Interviewer: A phenylalanine on a strand of our target, a LexA family protein from Alteromonas, meets both a helix and a loop of the starting minibinder.

The target sequence is MLKVLKLKIQAGIVGFESPASGYVEQSINLDSLLIDKPAATFIGLAQGNSMVGDGIFDGDLLIISRSEPIKDNAVVVCAVGGEFVCKRLDMRNRRLLSSSPDYPPYQISDADDFTIEGTVIRSVRLFKPLNIQ

The starting binder is QFPPEFTPEEQADMVRRSREQLRRRRAGAPSVGDQVLLLVPVPAADESGESPLTRALRALQALA

A model of the two together, with the target as the first chain:
């Protein structure tokens, strides 16, 4: 949770004891900032470098939404052949693209076990590894 | 539009599939791409008051 100090905003409500009445601490909950609908959201860990052209690098956190509309050219997480992968969706040509020129397009076949799990709505670069206690 | 929500079964299945994917990668199995994700759902708020994001990140850290 981020704490933000700002000047007090006058409300029409009385009854508060406020020795420091000139300031109101506001806090920003990162859950609310990063996650639109928690019940429809999952967190991913990016592995590899095939999406660096979209600013997604190995070790980045991905915020993925099941409630976000799936649109052409969206960055999606999908299941292909039992694997979770992050790709750019080319709906017109039925392809999964990496955003790096070093990784060729993957053609979607009707025989493939293919499911779009959600849309990547945000990414978080971790320059220092998480140590959650 | 009504957003799709994860069921507890879907949440458990996602974690299971993530573990299987990681296991296959460590064993050298081929894959369809090199951008492989470990996926965990964001849990419902619980009695602890701990943020759902923190709980999801801890679960992700435990898988990695």
């Amino acid at each position: 949770m981020l704490k933000v100090l700002k000047l007090k905003i006058q409300a029409g409500i009385v009854g508060f004891e406020s020795p420091a009445s000139g300031y109101v601490e506001q806090s920003i909950n990162l859950d609310s900032l990063l996650i639109d609908k928690p019940a429809a959201t999952f967190i991913g860990l990016a592995q590899g470098n095939s999406m660096v052209g979209d600013g997604i690098f190995d070790g980045d956190l991905l915020i993925i939404s099941r409630s976000e509309p799936i649109k052409d050219n969206a960055v999606v997480v999908c299941a292909v052949g039992g694997e979770f992968v992050c790709k750019r969706l080319d709906m017109r040509n039925r392809r999964l693209l990496s955003s790096s020129p070093d990784y060729p397009p993957y053609q979607i076949s009707d025989a493939d076990d293919f499911t779009i799990e959600g849309t990547v709505i945000r990414s978080v670069r971790l320059f220092k590894p998480l140590n959650i206690q | 539009q009504f957003p799709p929500e994860f069921t507890p079964e879907e949440q458990a299945d996602m974690v299971r599939r993530s573990r299987e994917q990681l296991r296959r990668r460590r064993a050298g199995a081929p894959s369809v791409g090199d951008q492989v994700l470990l996926l965990v759902p964001v849990p419902a708020a619980d009695e602890s008051g701990e943020s759902p994001l923190t709980r999801a990140l801890r679960a992700l850290q435990a898988l990695a």

How do they fit together?

Designer: That residue is the target's Phe84. The binder's first helix lies against it and target Phe42, a long loop follows the target's strands, and the second helix covers a hydrophobic patch around target Ile43. Every structure and change in binding here is computed, not measured. Each variant is compared with the parent sequence, the best binder so far.

Interviewer: What do Val32His, Asp34Leu and Gln35Tyr do together?

Designer: The combination is predicted to be neutral, so the parent stays. His32 gives up valine's packing on target Val80 and Val85, while Leu34 settles against target Ala46, Met51 and Cys86, and Tyr35 against target Glu83 and Val85. Gains and losses may cancel.

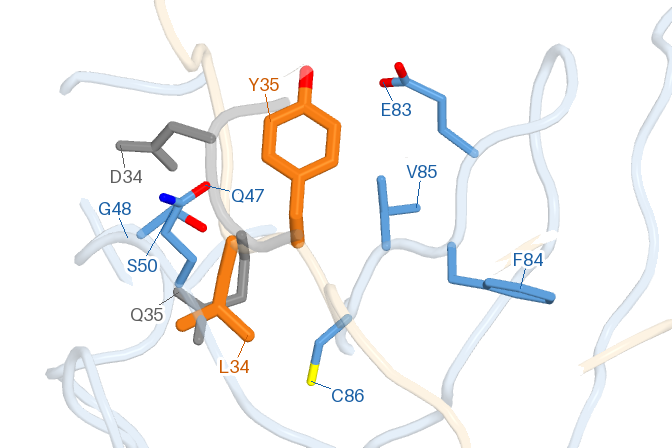
Gln35Tyr and Asp34Leu near target Gln47, Val85 and Cys86, with old side chains gray, new ones orange and target residues blue. Throughout, dashed lines are the polar contacts of just the one model drawn; the text counts only contacts that most of the models share.

Interviewer: And Val32Arg with Thr54Trp?

Designer: This pair is predicted to be beneficial and becomes the parent. Trp54 reaches target Ile132, where threonine had no steady contact. Arg32 loses valine's packing and sits near the like-charged target Lys87, but binder Asp34 gains a salt bridge to that lysine. Either substitution could be responsible.

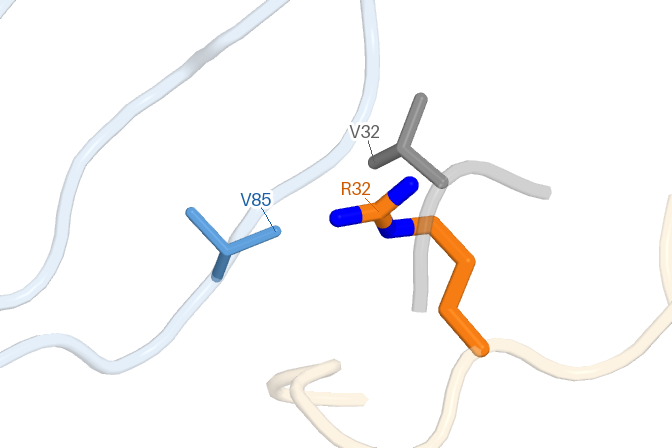
Val32Arg near target Val85, with the old binder laid onto the new pose.

Interviewer: What about Leu39Phe, in the long loop?

Designer: It is predicted to be deleterious. Leucine rests on target Phe42 and Phe84; phenylalanine keeps both and adds target Gly44, Ile64 and Val77. Extra contact is no guarantee of a better fit, and the ring may displace its neighbours.

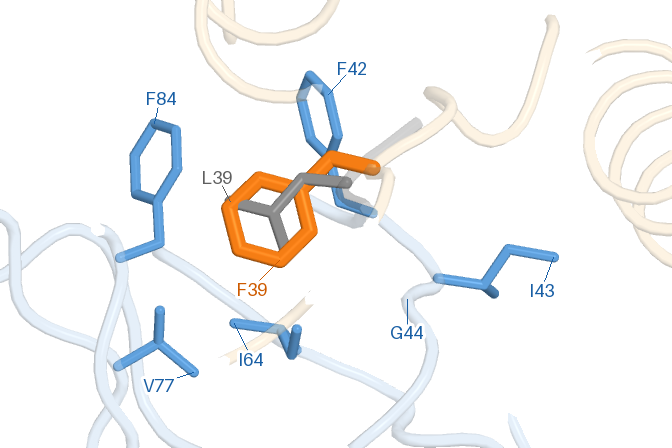
Leu39Phe among target Phe42, Ile64, Val77 and Phe84.

Interviewer: How does Gln11Arg fare in the first helix?

Designer: The substitution is predicted to be beneficial and is carried forward. Glutamine had no stable partner, and arginine only grazes target Ala39. Binder Pro4 gains packing and a backbone hydrogen bond with target Arg66, so the effect may be indirect.

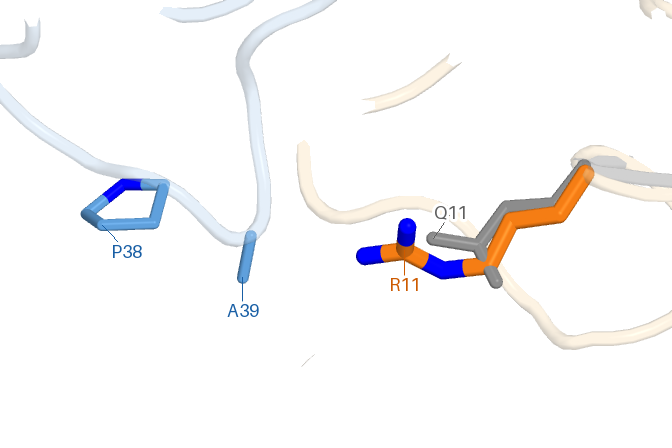
Gln11Arg beside target Pro38 and Ala39.

Interviewer: And Asp34Gln?

Designer: That is predicted to be deleterious. Aspartate lies against target Val85 and pairs with target Lys87, whereas neutral glutamine rests on target Tyr103 instead. Losing the salt bridge this parent has is the likely cost.

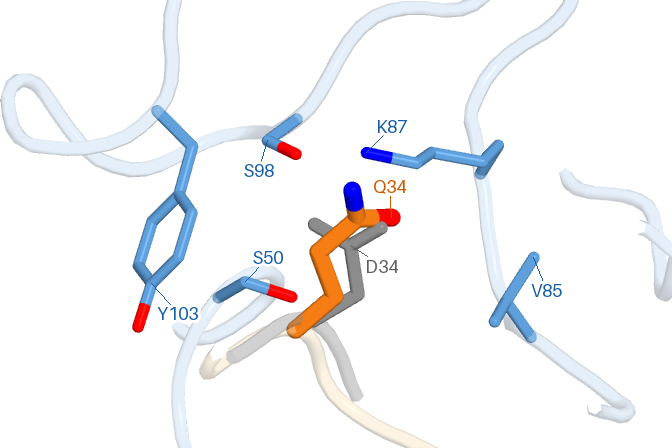
Asp34Gln near target Val85, Lys87 and Tyr103.

Interviewer: What happens with Phe6Met and Leu39Pro?

Designer: Together they are predicted to be strongly deleterious. Met6 keeps the backbone bond to target Ala39 but loses target Ala40, and Pro39 still touches target Phe42 and Phe84. Such small changes hardly explain the drop, though proline might constrain this particular loop awkwardly.

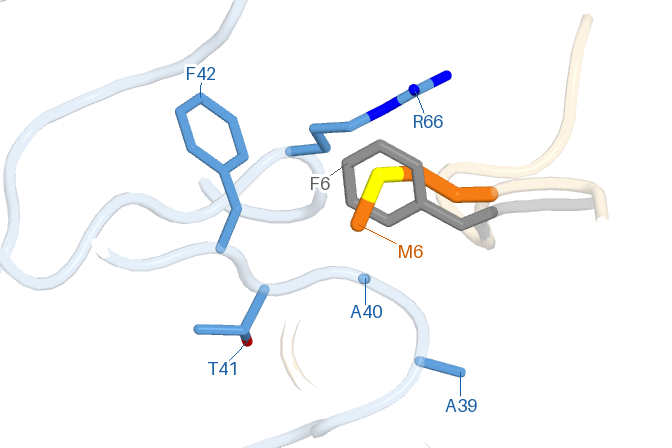
Phe6Met near target Ala40, Phe42 and Arg66.

Interviewer: And Pro4Asp, Glu5Arg and Asp34Gln?

Designer: This variant is predicted to be strongly deleterious. Asp4 lacks proline's packing and backbone bond at target Arg66, Arg5 stays on target Ala39, and Gln34 again forfeits the bridge to target Lys87. The drop exceeds that of Asp34Gln alone, suggesting the N-terminal substitutions add to it.

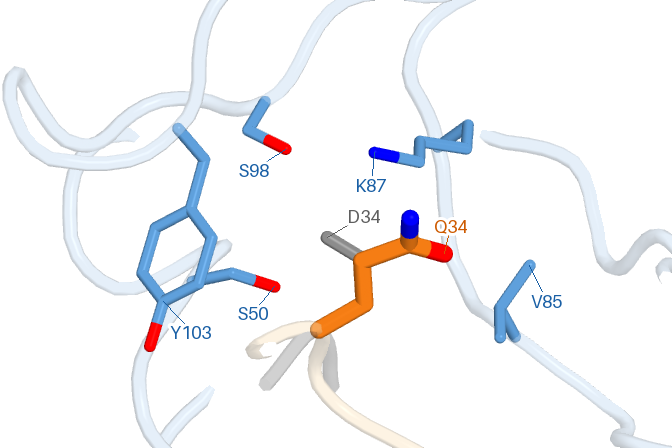
Asp34Gln near target Ser50, Lys87 and Tyr103.

Interviewer: What of Leu39His with Leu53Val?

Designer: The pair is predicted to be strongly deleterious. His39 bonds through its backbone to target Ile43 but abandons target Phe42 and Phe84, plausibly a poor setting for a polar ring. In the second helix, the shorter Val53 loses target Leu30 and the backbone bond to target Asp31. Both may contribute.

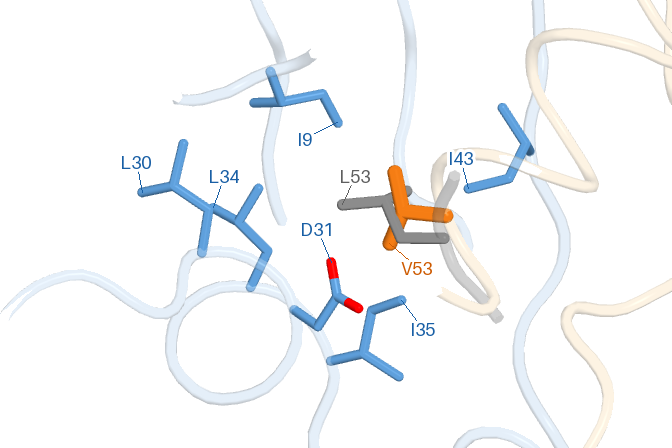
Leu53Val near target Leu30, Asp31 and Ile35.

Interviewer: How about Gln21Thr and Ala64Lys?

Designer: They are predicted to be deleterious. Gln21 reaches from the first helix to hydrogen-bond with the backbone of target Phe84, which threonine seems too short to do. Binder Arg17 also loses its salt bridge to target Glu117. Position 64 only brushes target Leu45 either way.

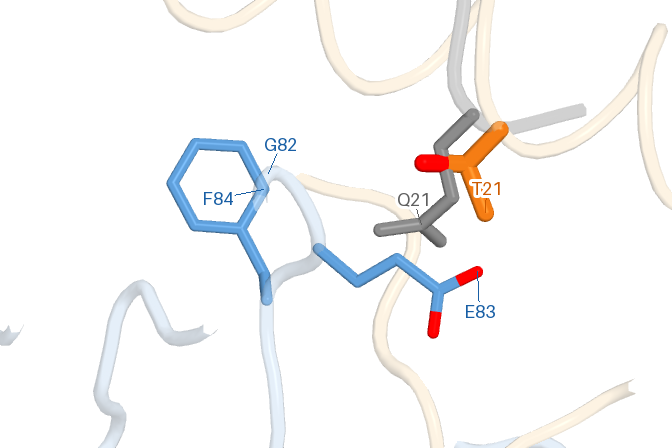
Gln21Thr beside target Glu83 and Phe84.

Interviewer: And Glu5Arg by itself?

Designer: Alone, it is predicted to be deleterious. Both side chains touch target Ala39. Arg5 gains a backbone bond to target Arg66, but binder Pro4 loses its own bond and packing there, apparently a poor exchange.

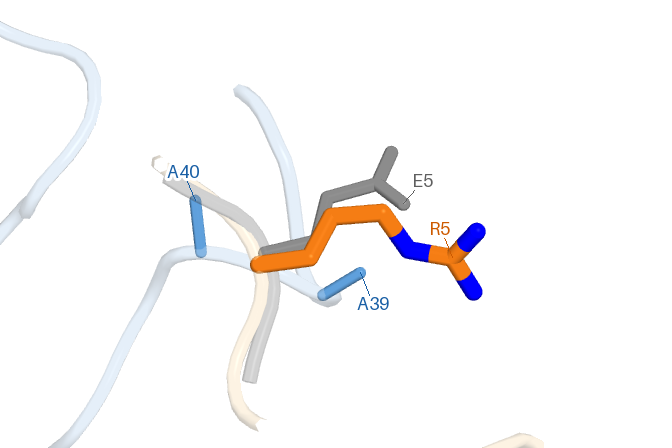
Glu5Arg beside target Ala39 and Ala40.

Interviewer: What does Gln35Ala do?

Designer: It is predicted to be deleterious. In this parent, glutamine tucks against target Ala46 and Ile56 and hydrogen-bonds to the backbone of target Gly48, Met51 and Phe57. Alanine offers only a backbone bond to target Gln47, and apparently nothing here makes up the difference.

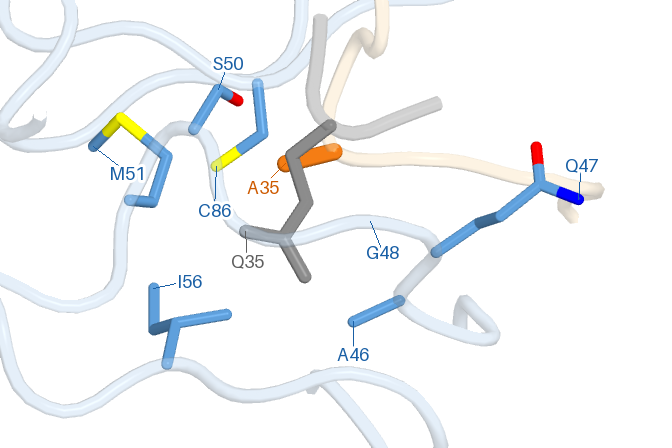
Gln35Ala near target Gln47, Gly48, Met51 and Ile56.

Interviewer: And Gln35Asn?

Designer: Asparagine is also predicted to be deleterious. It retains the amide but bonds only with target Ser50. Being a carbon shorter, it probably cannot reach glutamine's other partners.

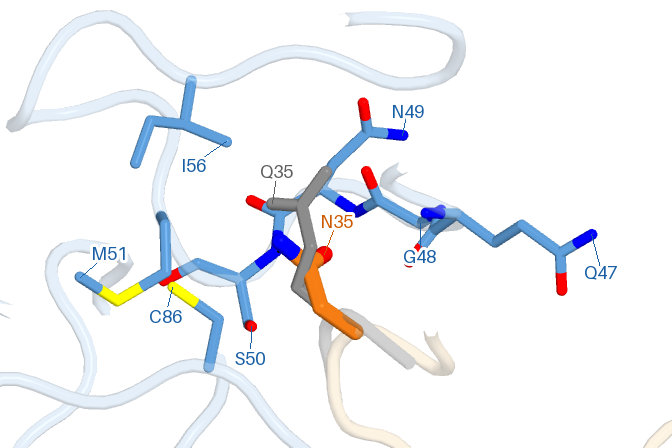
Gln35Asn near target Ser50, Met51 and Ile56.

Interviewer: What about Phe6Met alone?

Designer: That is predicted to be neutral, and the parent stays. Methionine loses target Ala40 and Phe42 but keeps target Arg66 and the backbone bond to target Ala39. The earlier drop therefore probably involved Leu39Pro, alone or in combination.

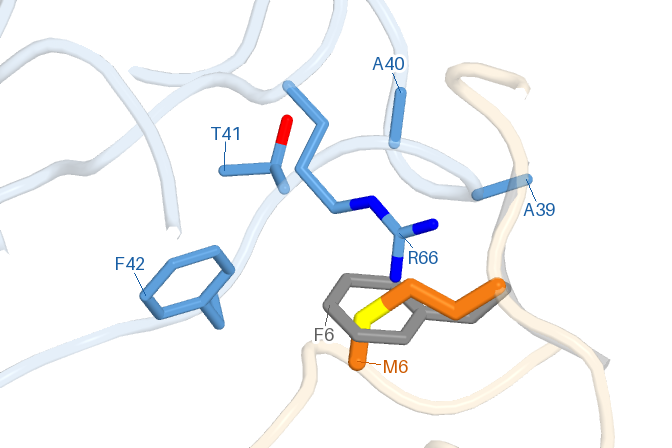
Phe6Met near target Ala39, Phe42 and Arg66.

Interviewer: And Phe6Leu?

Designer: Leucine, too, is predicted to be neutral and is not kept. It loses target Ala40 but preserves the backbone bond and covers target Phe42 and Arg66. A sizeable hydrophobic side chain seems sufficient here, aromatic or not.

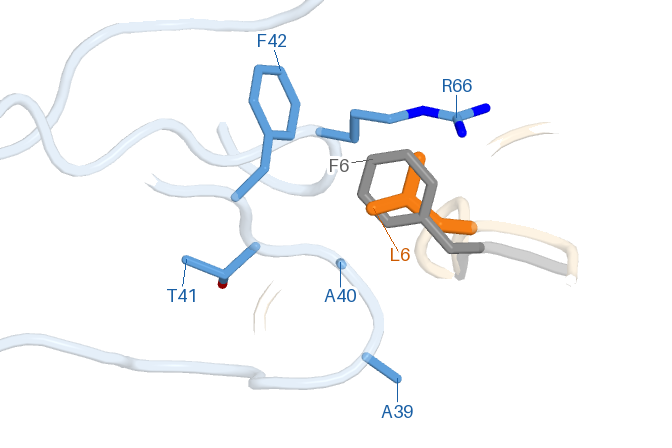
Phe6Leu near target Ala39, Phe42 and Arg66.

Interviewer: How do Val42Ala and Arg58Gln fare?

Designer: The variant is predicted to be deleterious. Ala42 retains valine's partners, target Ile35, Pro38 and Thr41, though with less surface to bury. Gln58, in the second helix, keeps target Ile132 but loses target Gln133. The bridge from binder Arg17 to target Glu117 also goes, leaving the cause uncertain.

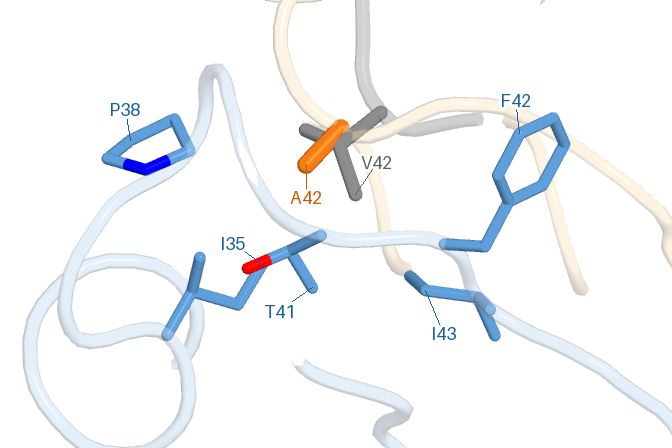
Val42Ala near target Ile35, Pro38 and Thr41.

Interviewer: And Glu5Phe with Val40Ser?

Designer: These are predicted to be strongly deleterious. Phe5 adds contact with target Ala40 and Arg66, while binder Pro4 lets go of target Arg66 and Ser67. Ser40 keeps the backbone bond to target Ile43, but serine favors an extended strand less than valine does. Either end could be at fault.

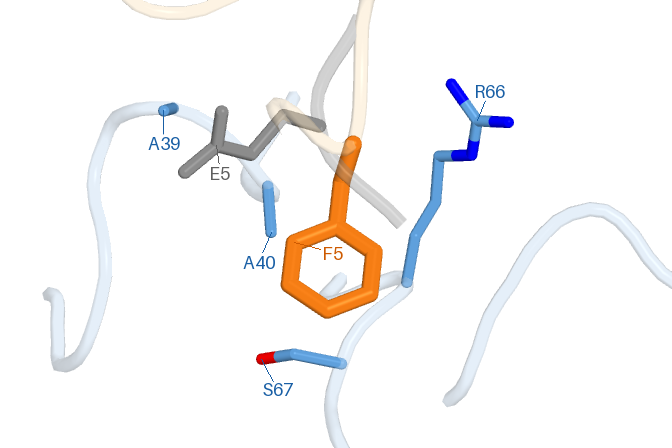
Glu5Phe near target Ala39, Ala40 and Arg66.

Interviewer: What about Gln35Ala, Leu38Ala and Leu39Pro together?

Designer: The combination is predicted to be beneficial and becomes the parent. Ala35 trades glutamine's network for contact with target Gln47, Ala38 gives up the backbone bond to target Leu45, and Pro39 stays on target Phe42 and Phe84.

The loop seems to shift register. Binder Leu37 now bonds to target Leu45, while binder Val36 nestles against target Leu62 and Val77 and pairs with the backbone of target Phe84, which binder Gln21 releases. Binder Arg24 gains a salt bridge to target Glu83. Gln35Ala and Leu39Pro both appeared in deleterious variants, so the benefit probably depends on the substitutions acting together.

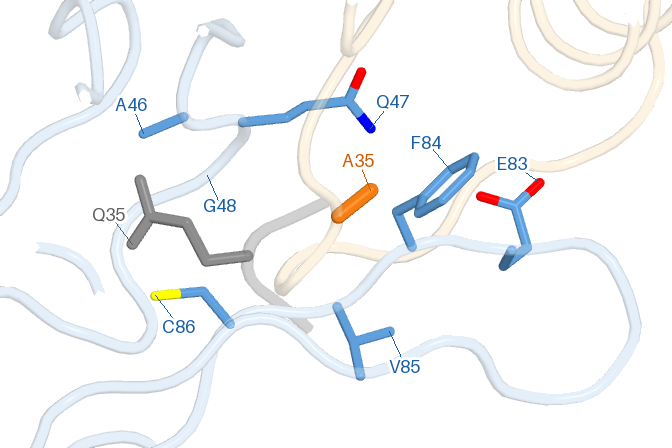
Gln35Ala near target Ala46, Gln47 and Cys86.

Interviewer: And Ser31Arg, Val36Tyr and Leu53Ile?

Designer: That set is predicted to be deleterious. Tyr36 leaves valine's pocket for target Gln47, and the bridge from binder Arg24 to target Glu83 disappears. Position 31 stays peripheral, while Ile53 keeps leucine's contacts and adds target Leu34. No single substitution can be blamed.

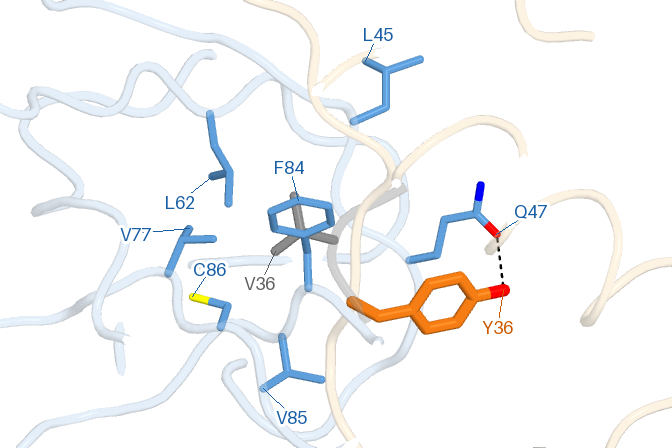
Val36Tyr near target Gln47, Leu62 and Val77.

Interviewer: What does Val36Trp do?

Designer: It is predicted to be neutral, so the parent stays. Tryptophan also leaves the pocket for target Gln47, while binder Gln21 regains its bond to target Phe84, perhaps compensating. Vacating the pocket therefore cannot by itself explain the previous result.

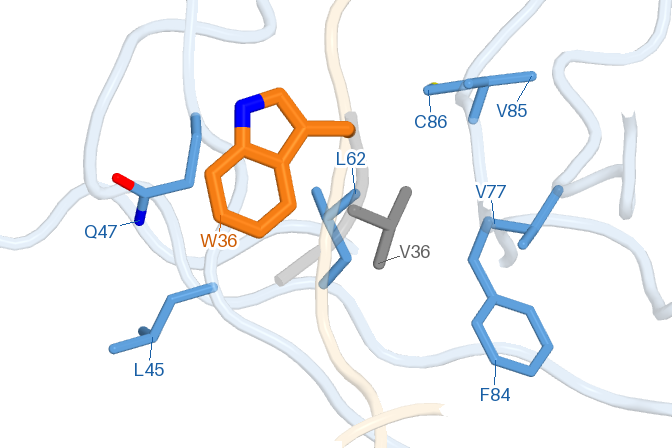
Val36Trp near target Gln47, Leu62 and Val77.

Interviewer: Which design comes out best?

Designer: The one carrying Gln11Arg, Val32Arg, Gln35Ala, Leu38Ala, Leu39Pro and Thr54Trp. It is predicted to bind far better than the start, with a confidently modelled interface.

Its sequence is QFPPEFTPEERADMVRRSREQLRRRRAGAPSRGDAVLAPVPVPAADESGESPLWRALRALQALA

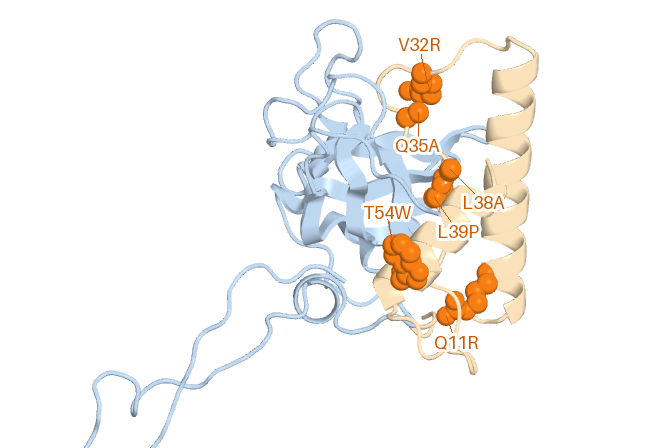
The final complex, with the target pale blue, the binder pale orange and side chains that differ from the start as orange spheres.

Interviewer: So what does this target want from a binder?

Designer: The predictions favor an extended loop pairing with the backbone of target Thr41, Ile43, Leu45, Gln47, Phe84 and Cys86. Along it, they favor a compact nonpolar residue at binder position 39 against target Phe42 and Phe84, and aspartate at 34 facing target Lys87. Valine at 36 fills the pocket, though tryptophan is tolerated outside it. Position 35 suits glutamine in the earlier loop, and alanine when accompanied by Ala38 and Pro39.

On either side, the favored binder keeps Pro4 and a sizeable hydrophobic residue at 6 near target Arg66, Arg11 in the first helix, and Arg17 and Arg24 opposite target Glu117 and Glu83. Its second helix lays Leu53, Trp54, Leu57 and Leu60 on nonpolar surface.

The predictions disfavor phenylalanine at 39, glutamine at 34, arginine at 5 and shortening Gln35 alone. They also disfavor variants that put polar residues at 39 or 40 or shrink 42 or 53, although those changes appear only alongside others.